Researcher: The target is a tail protein from unclassified Queuovirinae.

Target sequence: MLTTDEVNDIVNTTLVKCVPKGTPIVFKNIPYTPDANTPYLKMSLFLGETYAITIGPEGHEQTDGFVQVEIRTPLGSGTSFQNATLDKLRKAFKIGTDLSPVADHVIKIKSQQRSTGGQTTQSDYTRGAVEDNWDVNFFTAMIYIREPKQ

Starting minibinder: NLHFLPFADGSDEDFDRLFEQFVQRFRKEQKNAKSAEEEQRIFRRLMREMLREYMERNPDDAEFSFSQ

A model of the two together, with the target as the first chain:
């Protein structure tokens, strides 16, 4: 059975492939003071209840989940980093893709949503007491985790 | 099979529309969450509501084990 930490690590490994080397990826509940001139990502993973897939001979459990990625760039730095990162996330989290490297364990993408055209910075400024000079776009993906019953 | 959890096809206008609504509602409600635990409760409630609405609109796609 994949642990929450293992699922986080797999998702993080996928995210690292979507940005230039050295781009910070911040996780929920980790204090971070951003460099005012450096784009960064903020990642959150949400996992729902685990339930049995018990009709028929399958013998598996499933957990539904949700990945939320904030793409944060300094205000006034243009849209190039935002757009390039959203395009890479769209490919890496393409519907039907299995993120899991572990045999007999699946982390698949059900659906995705991305925002384009820029977001106001005020939507995120109050959450983490972070400097309010950021342009923020969101990428979200619904995932499911399927694995043999324990 | 688990058609409702669209790993088989991935193209479903009803699901995509409901997921978009879920994302919008979740983003609004999570801003007011006071803790990670409250965020998780909001997520679970909204996801259940989305999946229930999908099953009501697509009764032939309902999961057998979802009620557990």
């Amino acid at each position: 059975m994949l642990t929450t930490d293992e699922v986080n690590d797999i998702v993080n490994t996928t995210l690292v492939k979507c940005v230039p080397k050295g781009t910070p990826i911040v996780f929920k509940n980790i204090p971070y003071t951003p460099d005012a001139n450096t784009p960064y990502l903020k990642m959150s993973l949400f996992l729902g209840e685990t339930y049995a897939i018990t009709i028929g001979p399958e013998g598996h459990e499933q957990t539904d989940g949700f990945v939320q990625v904030e793409i944060r760039t300094p205000l006034g730095s243009g849209t190039s980093f935002q757009n390039a990162t959203l395009d890479k996330l769209r490919k890496a989290f393409k519907i039907g893709t299995d993120l899991s490297p572990v045999a007999d364990h699946v982390i698949k993408i059900k659906s995705q949503q991305r925002s384009t055209g820029g977001q106001t910075t005020q939507s995120d400024y109050t959450r983490g007491a972070v400097e309010d000079n950021w342009d923020v776009n969101f990428f979200t993906a619904m995932i499911y985790i399927r694995e043999p019953k324990q | 099979n688990l058609h409702f959890l669209p790993f088989a096809d991935g193209s479903d206008e009803d699901f995509d529309r409901l997921f978009e609504q879920f994302v919008q509602r979740f983003r609004k409600e999570q801003k007011n969450a006071k803790s990670a635990e409250e965020e998780q409760r909001i997520f679970r409630r909204l996801m259940r509501e989305m999946l229930r609405e999908y099953m009501e609109r697509n009764p032939d796609d309902a999961e057998f084990s979802f009620s557990q």

Modeller: Binding has not been measured, so every structure and outcome here is a computed prediction.

Researcher: In the first trial, is the binder's Phe19→Leu variant predicted to lose affinity for the target?

Modeller: Yes, the predicted loss is large. In the starting design, our reference, Phe19 extends from the first helix to pack against the target's Phe66, Ser111, Gln112, Ala141 and Met142. With leucine, no reliable binding pose emerges. Leucine is still hydrophobic, but it probably cannot cover this patch as a broad, flat ring does.

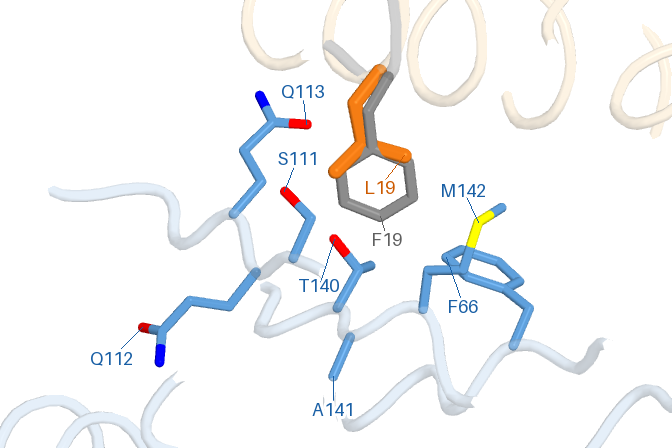
Phe19→Leu overlaid on the reference pose near the target's Phe66, Ser111 and Met142, with the old side chain gray, the new one orange and target residues blue. In every panel, a dashed line is a polar contact in that particular model; the text follows the consensus of the predictions, so the two can differ.

Researcher: Is Phe19→Met + Phe43→Tyr expected to outperform the reference at binding?

Modeller: No, it is predicted to do far worse, and its placement becomes uncertain. Phe43, in the binder's second helix, lies against the target's Phe46, Leu47, Gly65 and Phe66. Tyrosine brings a polar hydroxyl to that largely nonpolar surface, while methionine removes the ring at position 19. Either could be responsible.

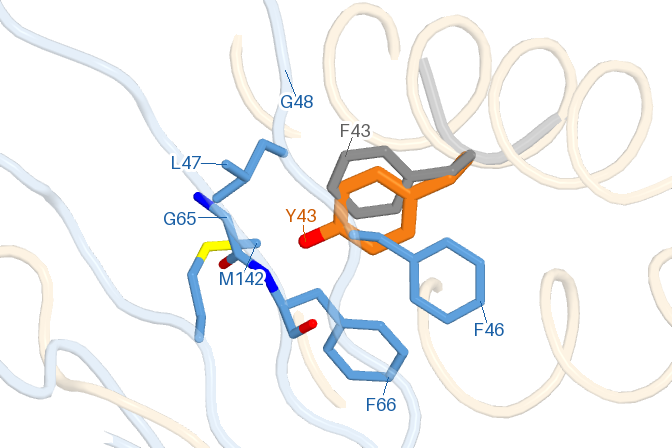
Phe43→Tyr overlaid on the reference pose, with the target's Phe46, Leu47, Gly65 and Phe66.

Researcher: How would Ala36→Phe change the interaction with the target?

Modeller: It likely wouldn't change the predicted strength. Ala36, in the second helix, has no consistent contact, whereas phenylalanine reaches the target's Asn29 and Phe46. The pose shifts, and the binder's Gln40 also meets that Phe46. The added packing brings no clear benefit, so the mutation is not kept.

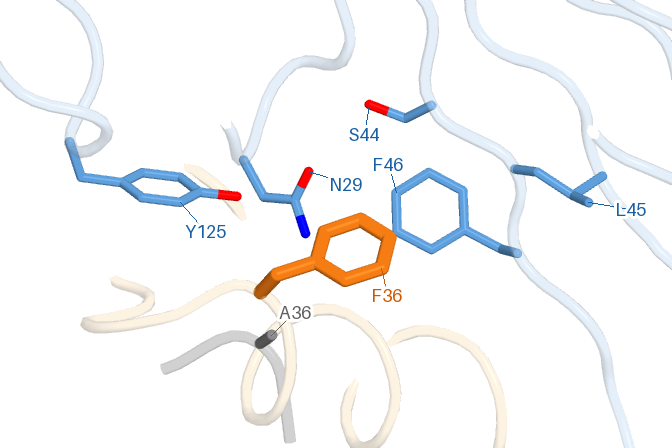
Ala36→Phe beside the target's Asn29, Phe46 and Tyr125.

Researcher: Does Phe43→Leu lose affinity in the predictions?

Modeller: Yes, predicted affinity drops sharply, and the binder has no well-defined position. This time position 43 changes alone. Its ring normally touches both Phe46 and Phe66 of the target, and I infer that a smaller, branched side chain cannot fill the same space.

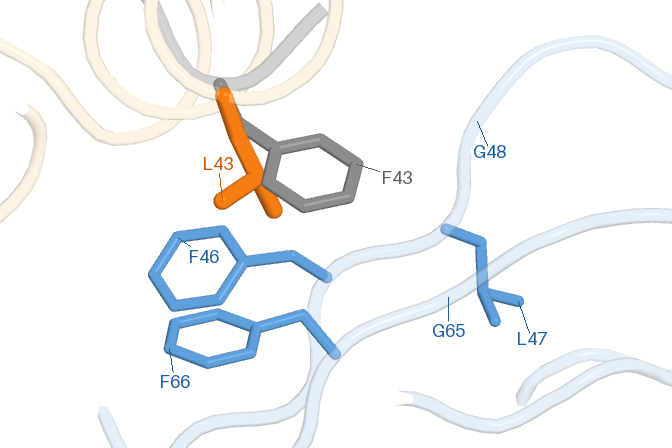
Phe43→Leu laid onto the reference pose, near the target's Phe46, Leu47 and Phe66.

Researcher: Would Phe43→Tyr + Arg48→Lys bind better than the reference?

Modeller: No, it is predicted to bind much worse, with no dependable pose. Arg48, in the second helix, forms a salt bridge with the target's Glu49; lysine keeps the charge but has less reach and fewer hydrogen-bond donors. Both variants carrying Tyr43 fare badly, which casts suspicion on the hydroxyl, although neither isolates it.

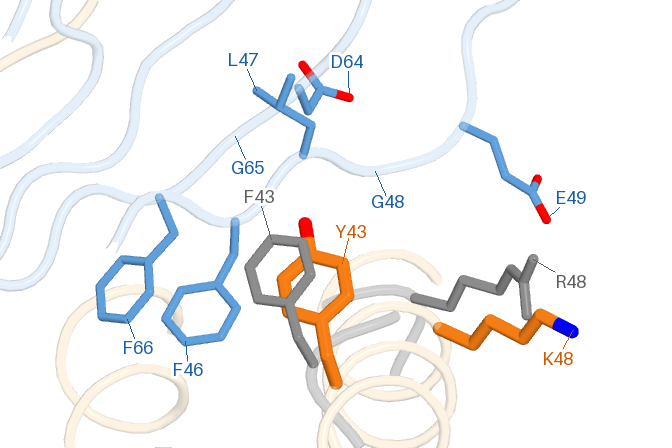
Phe43→Tyr + Arg48→Lys overlaid on the reference pose, with the target's Phe46, Glu49 and Phe66.

Researcher: What would Phe7→Met + Glu39→Leu do to the interaction?

Modeller: It would greatly weaken predicted binding. In the reference, the binder's loop residue Phe7 rests on the target's Tyr144, and Glu39, in the second helix, leans on the target's Phe46. The variant has no trustworthy pose. It gives up an aromatic ring at one site and a charge at the other, and their effects cannot be separated.

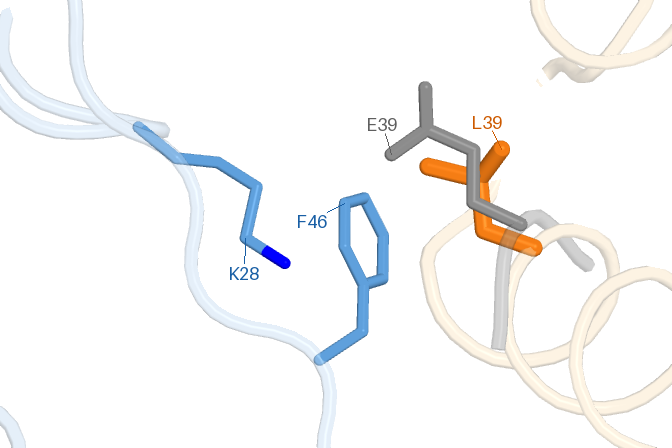
Glu39→Leu laid onto the reference pose, beside the target's Lys28 and Phe46.

Researcher: Is Asp16→Arg predicted to cost affinity?

Modeller: Yes, there is a clear predicted loss, though milder than the earlier ones. Asp16, in the first helix, hydrogen-bonds to the target's Ser111. Arginine is longer, oppositely charged and a hydrogen-bond donor, so it probably cannot stand in for that short acceptor. The pose is too uncertain to say more.

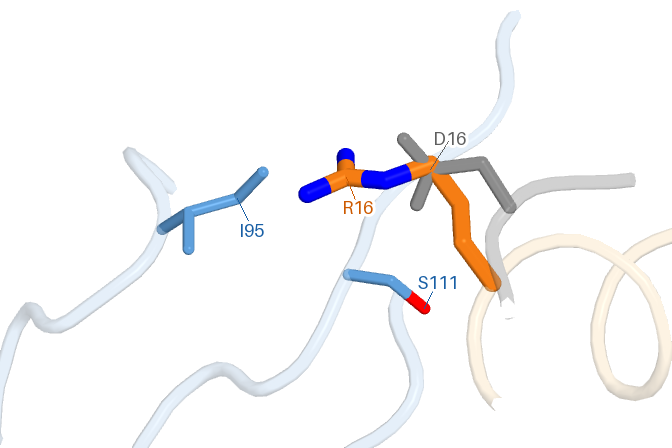
Asp16→Arg near the target's Ile95 and Ser111.

Researcher: Does Met47→Phe outperform the reference in predicted binding?

Modeller: Yes, by a wide margin. Met47, in the second helix, touches the target's Met142; phenylalanine keeps that contact and extends to the target's Asp64. The pose shifts, so the binder's Phe7 now meets Met142, its Ala8 backbone hydrogen-bonds to Lys110, and its Phe19 reaches Gln113. Its Phe43 leaves Gly65, and its Met50 leaves Met142. The rigid ring seems to seat the whole binder better, and this variant becomes the reference.

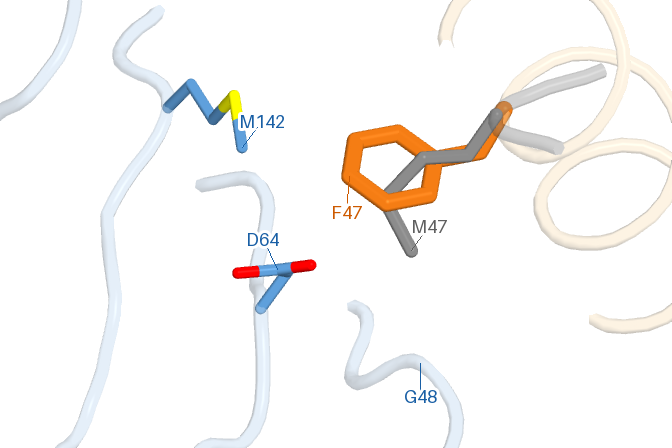
Met47→Phe with the target's Gly48, Asp64 and Met142.

Researcher: How would Phe7→Trp affect the interaction?

Modeller: Predicted binding stays about the same. The binder's Phe7 now packs against the target's Asp64, Lys110, Met142 and Tyr144, and tryptophan touches the same residues. There appears to be room for the larger ring but no reward for size alone, so the reference stands.

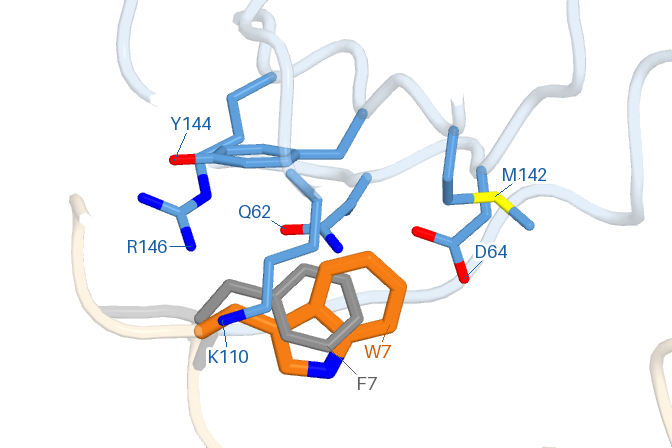
Phe7→Trp among the target's Asp64, Lys110, Met142 and Tyr144.

Researcher: Is the binder's Gln68→Arg variant expected to lose affinity?

Modeller: No, predicted affinity is preserved. Neither side chain at the binder's C-terminus makes lasting contact with the target, which likely explains why the added charge matters little. Elsewhere, the binder's Gly10 gains a backbone hydrogen bond to the target's Lys110, without clear benefit. The mutation is not retained.

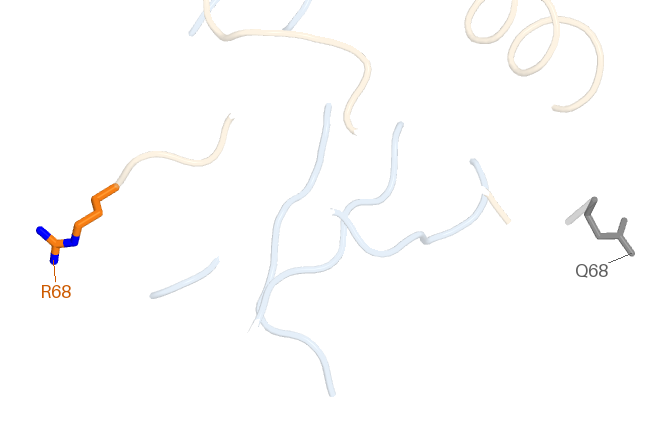
Gln68→Arg, with the old binder laid onto the new pose and no target residue near enough to draw.

Researcher: Would Ala36→Phe + Phe47→Ile outperform the reference?

Modeller: No, its predicted binding is far poorer, and no convincing pose is found. Isoleucine removes the ring that lies on the target's Asp64 and Met142, making it the natural suspect. However, the binder's Ala36 now touches the target's Tyr125, so a phenylalanine tolerated there in the starting design might crowd this pose.

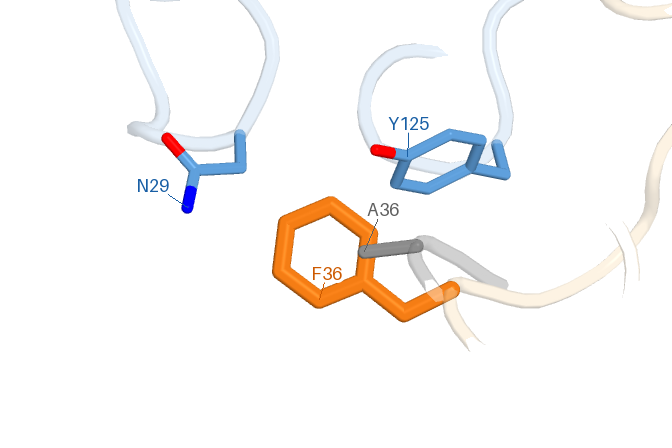
Ala36→Phe overlaid on the reference pose, beside the target's Asn29 and Tyr125.

Researcher: How would the binder's Phe66→Tyr change the interaction?

Modeller: It is expected to make little difference. This residue lies in the binder's tail, and neither ring stays in contact with the target here, so the hydroxyl has no evident partner. The reference is unchanged.

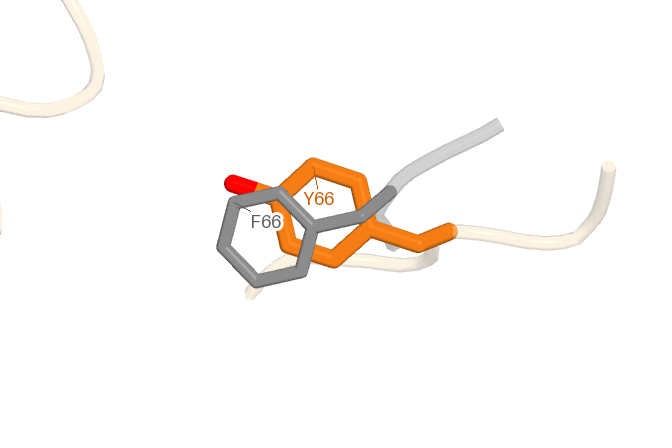
The binder's Phe66→Tyr, with no target residue close enough to show.

Researcher: Does Pro6→Asp + Phe7→Trp lose predicted affinity?

Modeller: No, it is predicted to gain affinity. The binder's loop residue Pro6 only grazes the target's Arg146, whereas aspartate forms a salt bridge with it. Trp7 keeps the old packing and adds a hydrogen bond to the target's Asp64, as its ring NH allows, and the binder's Phe47 reaches the target's Gly65. Since tryptophan alone was neutral, Asp6 appears to matter, either by itself or by helping to position Trp7. Both mutations enter the reference.

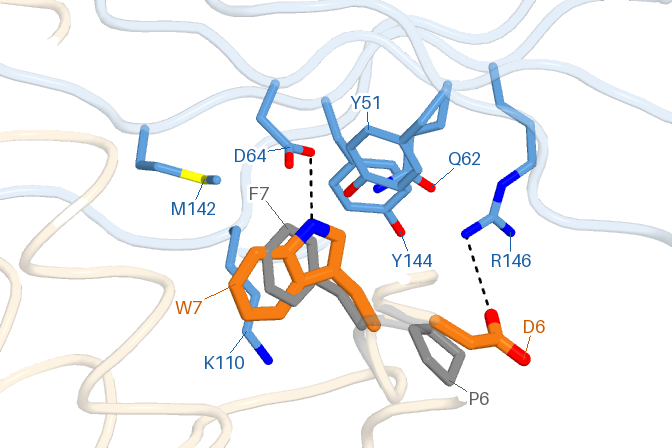
Pro6→Asp + Phe7→Trp with the target's Asp64, Lys110, Tyr144 and Arg146.

Researcher: Is Leu5→Val expected to outperform that reference?

Modeller: Yes, predicted binding improves. Either residue, in the binder's first strand, makes a backbone hydrogen bond to the target's Gln62, so the local contact doesn't explain the gain. Valine favors strand geometry and may steady this segment. The binder's Trp7 and Gly10 gain backbone hydrogen bonds to the target's Arg146 and Lys110, respectively, and its Ser65 meets Tyr51, while its Asp12 loses a salt bridge to Lys110. Val5 is carried forward.

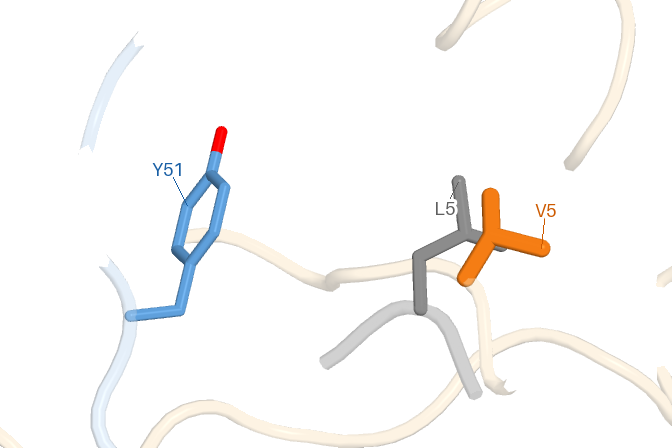
Leu5→Val near the target's Tyr51.

Researcher: What would Ser65→Ala do to the interaction?

Modeller: It would leave predicted binding much as it is. Both side chains pack on the target's Tyr51, suggesting that the hydroxyl is dispensable. The neighboring binder residue Phe66, which in this reference touches the target, loses its backbone hydrogen bond to Ala52 and its packing on Ile53 and Thr54, at no apparent cost. Serine stays.

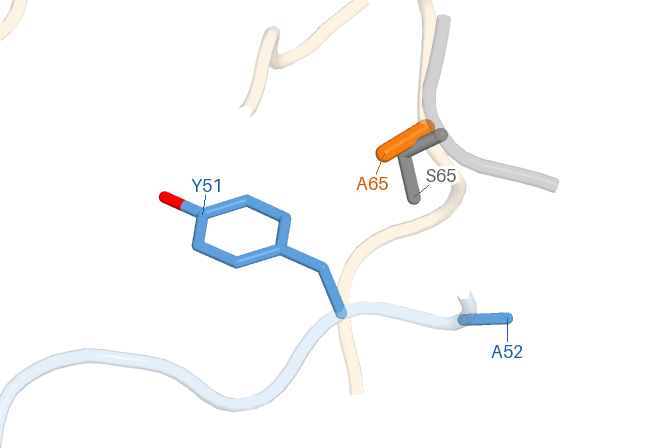
Ser65→Ala beside the target's Tyr51 and Ala52.

Researcher: Would Glu20→Gln lose affinity?

Modeller: No, predicted affinity holds. Glu20, in the binder's first helix, packs against the target's Gln113, and the similarly shaped glutamine does too. That contact doesn't seem to need a charge. With nothing gained, the reference keeps glutamate.

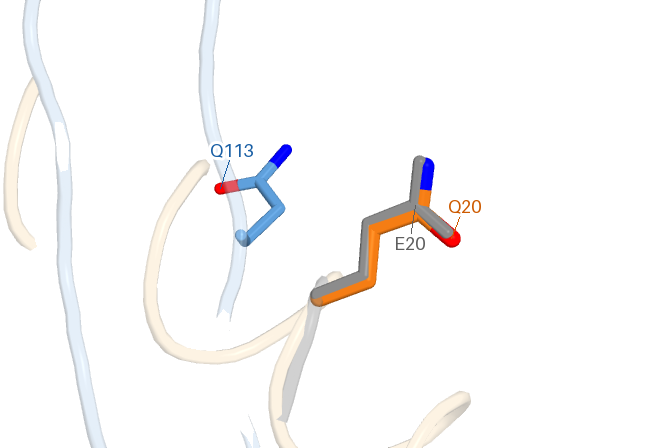
Glu20→Gln next to the target's Gln113.

Researcher: Does the binder's Phe66→Gln outperform the reference in the predictions?

Modeller: No, they perform alike. Phe66 makes a backbone hydrogen bond with the target's Ala52 and packs on its Ile53, Thr54 and Ile55, while glutamine merely brushes Ala52. As with Ser65→Ala, the tail gives up contacts without a penalty, so they probably contribute little. The mutation is not adopted.

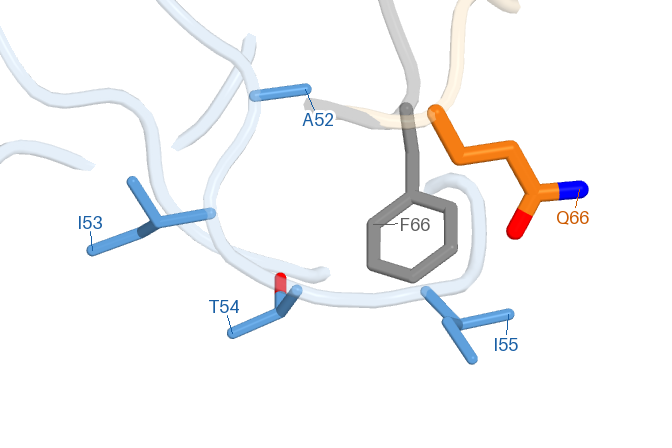
The binder's Phe66→Gln along the target's Ala52, Ile53, Thr54 and Ile55.

Researcher: Which design is best overall?

Modeller: The one carrying Leu5→Val + Pro6→Asp + Phe7→Trp + Met47→Phe. It is predicted to bind far better than the starting design, with a confidently modelled interface.

Final sequence: NLHFVDWADGSDEDFDRLFEQFVQRFRKEQKNAKSAEEEQRIFRRLFREMLREYMERNPDDAEFSFSQ

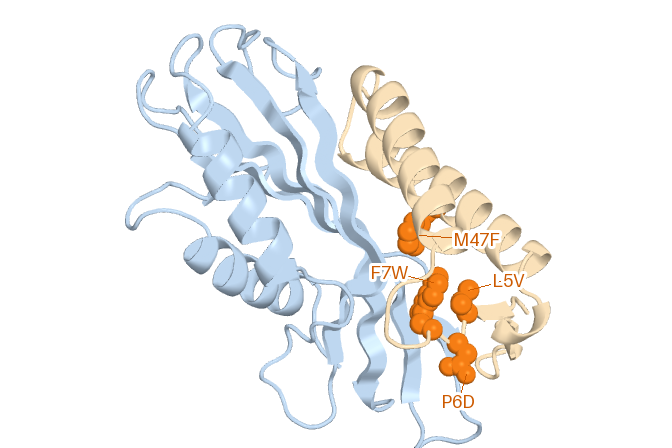
The whole final complex, with the target pale blue, the binder pale orange and the side chains that differ from the start as orange spheres.

Researcher: What does this target want from a binder?

Modeller: The predictions favor phenylalanine at binder positions 19, 43 and 47, covering the target's strands around Phe46, Phe66 and Met142. Leucine at 19 or 43 is very costly, while phenylalanine in place of methionine at 47 gives the largest predicted gain. The binder's Phe15, Phe22, Val23 and Phe26 extend this hydrophobic face, though they are untested.

Around that core, the predictions favor matched polar partners: binder Asp16 for the target's Ser111, and Asp6 together with Trp7 for its Arg146 and Asp64, preceded by valine at position 5. The mutations tried at binder positions 20, 65, 66 and 68 make little difference. They argue against shrinking the core rings or putting arginine at 16, and, less certainly, against tyrosine at 43.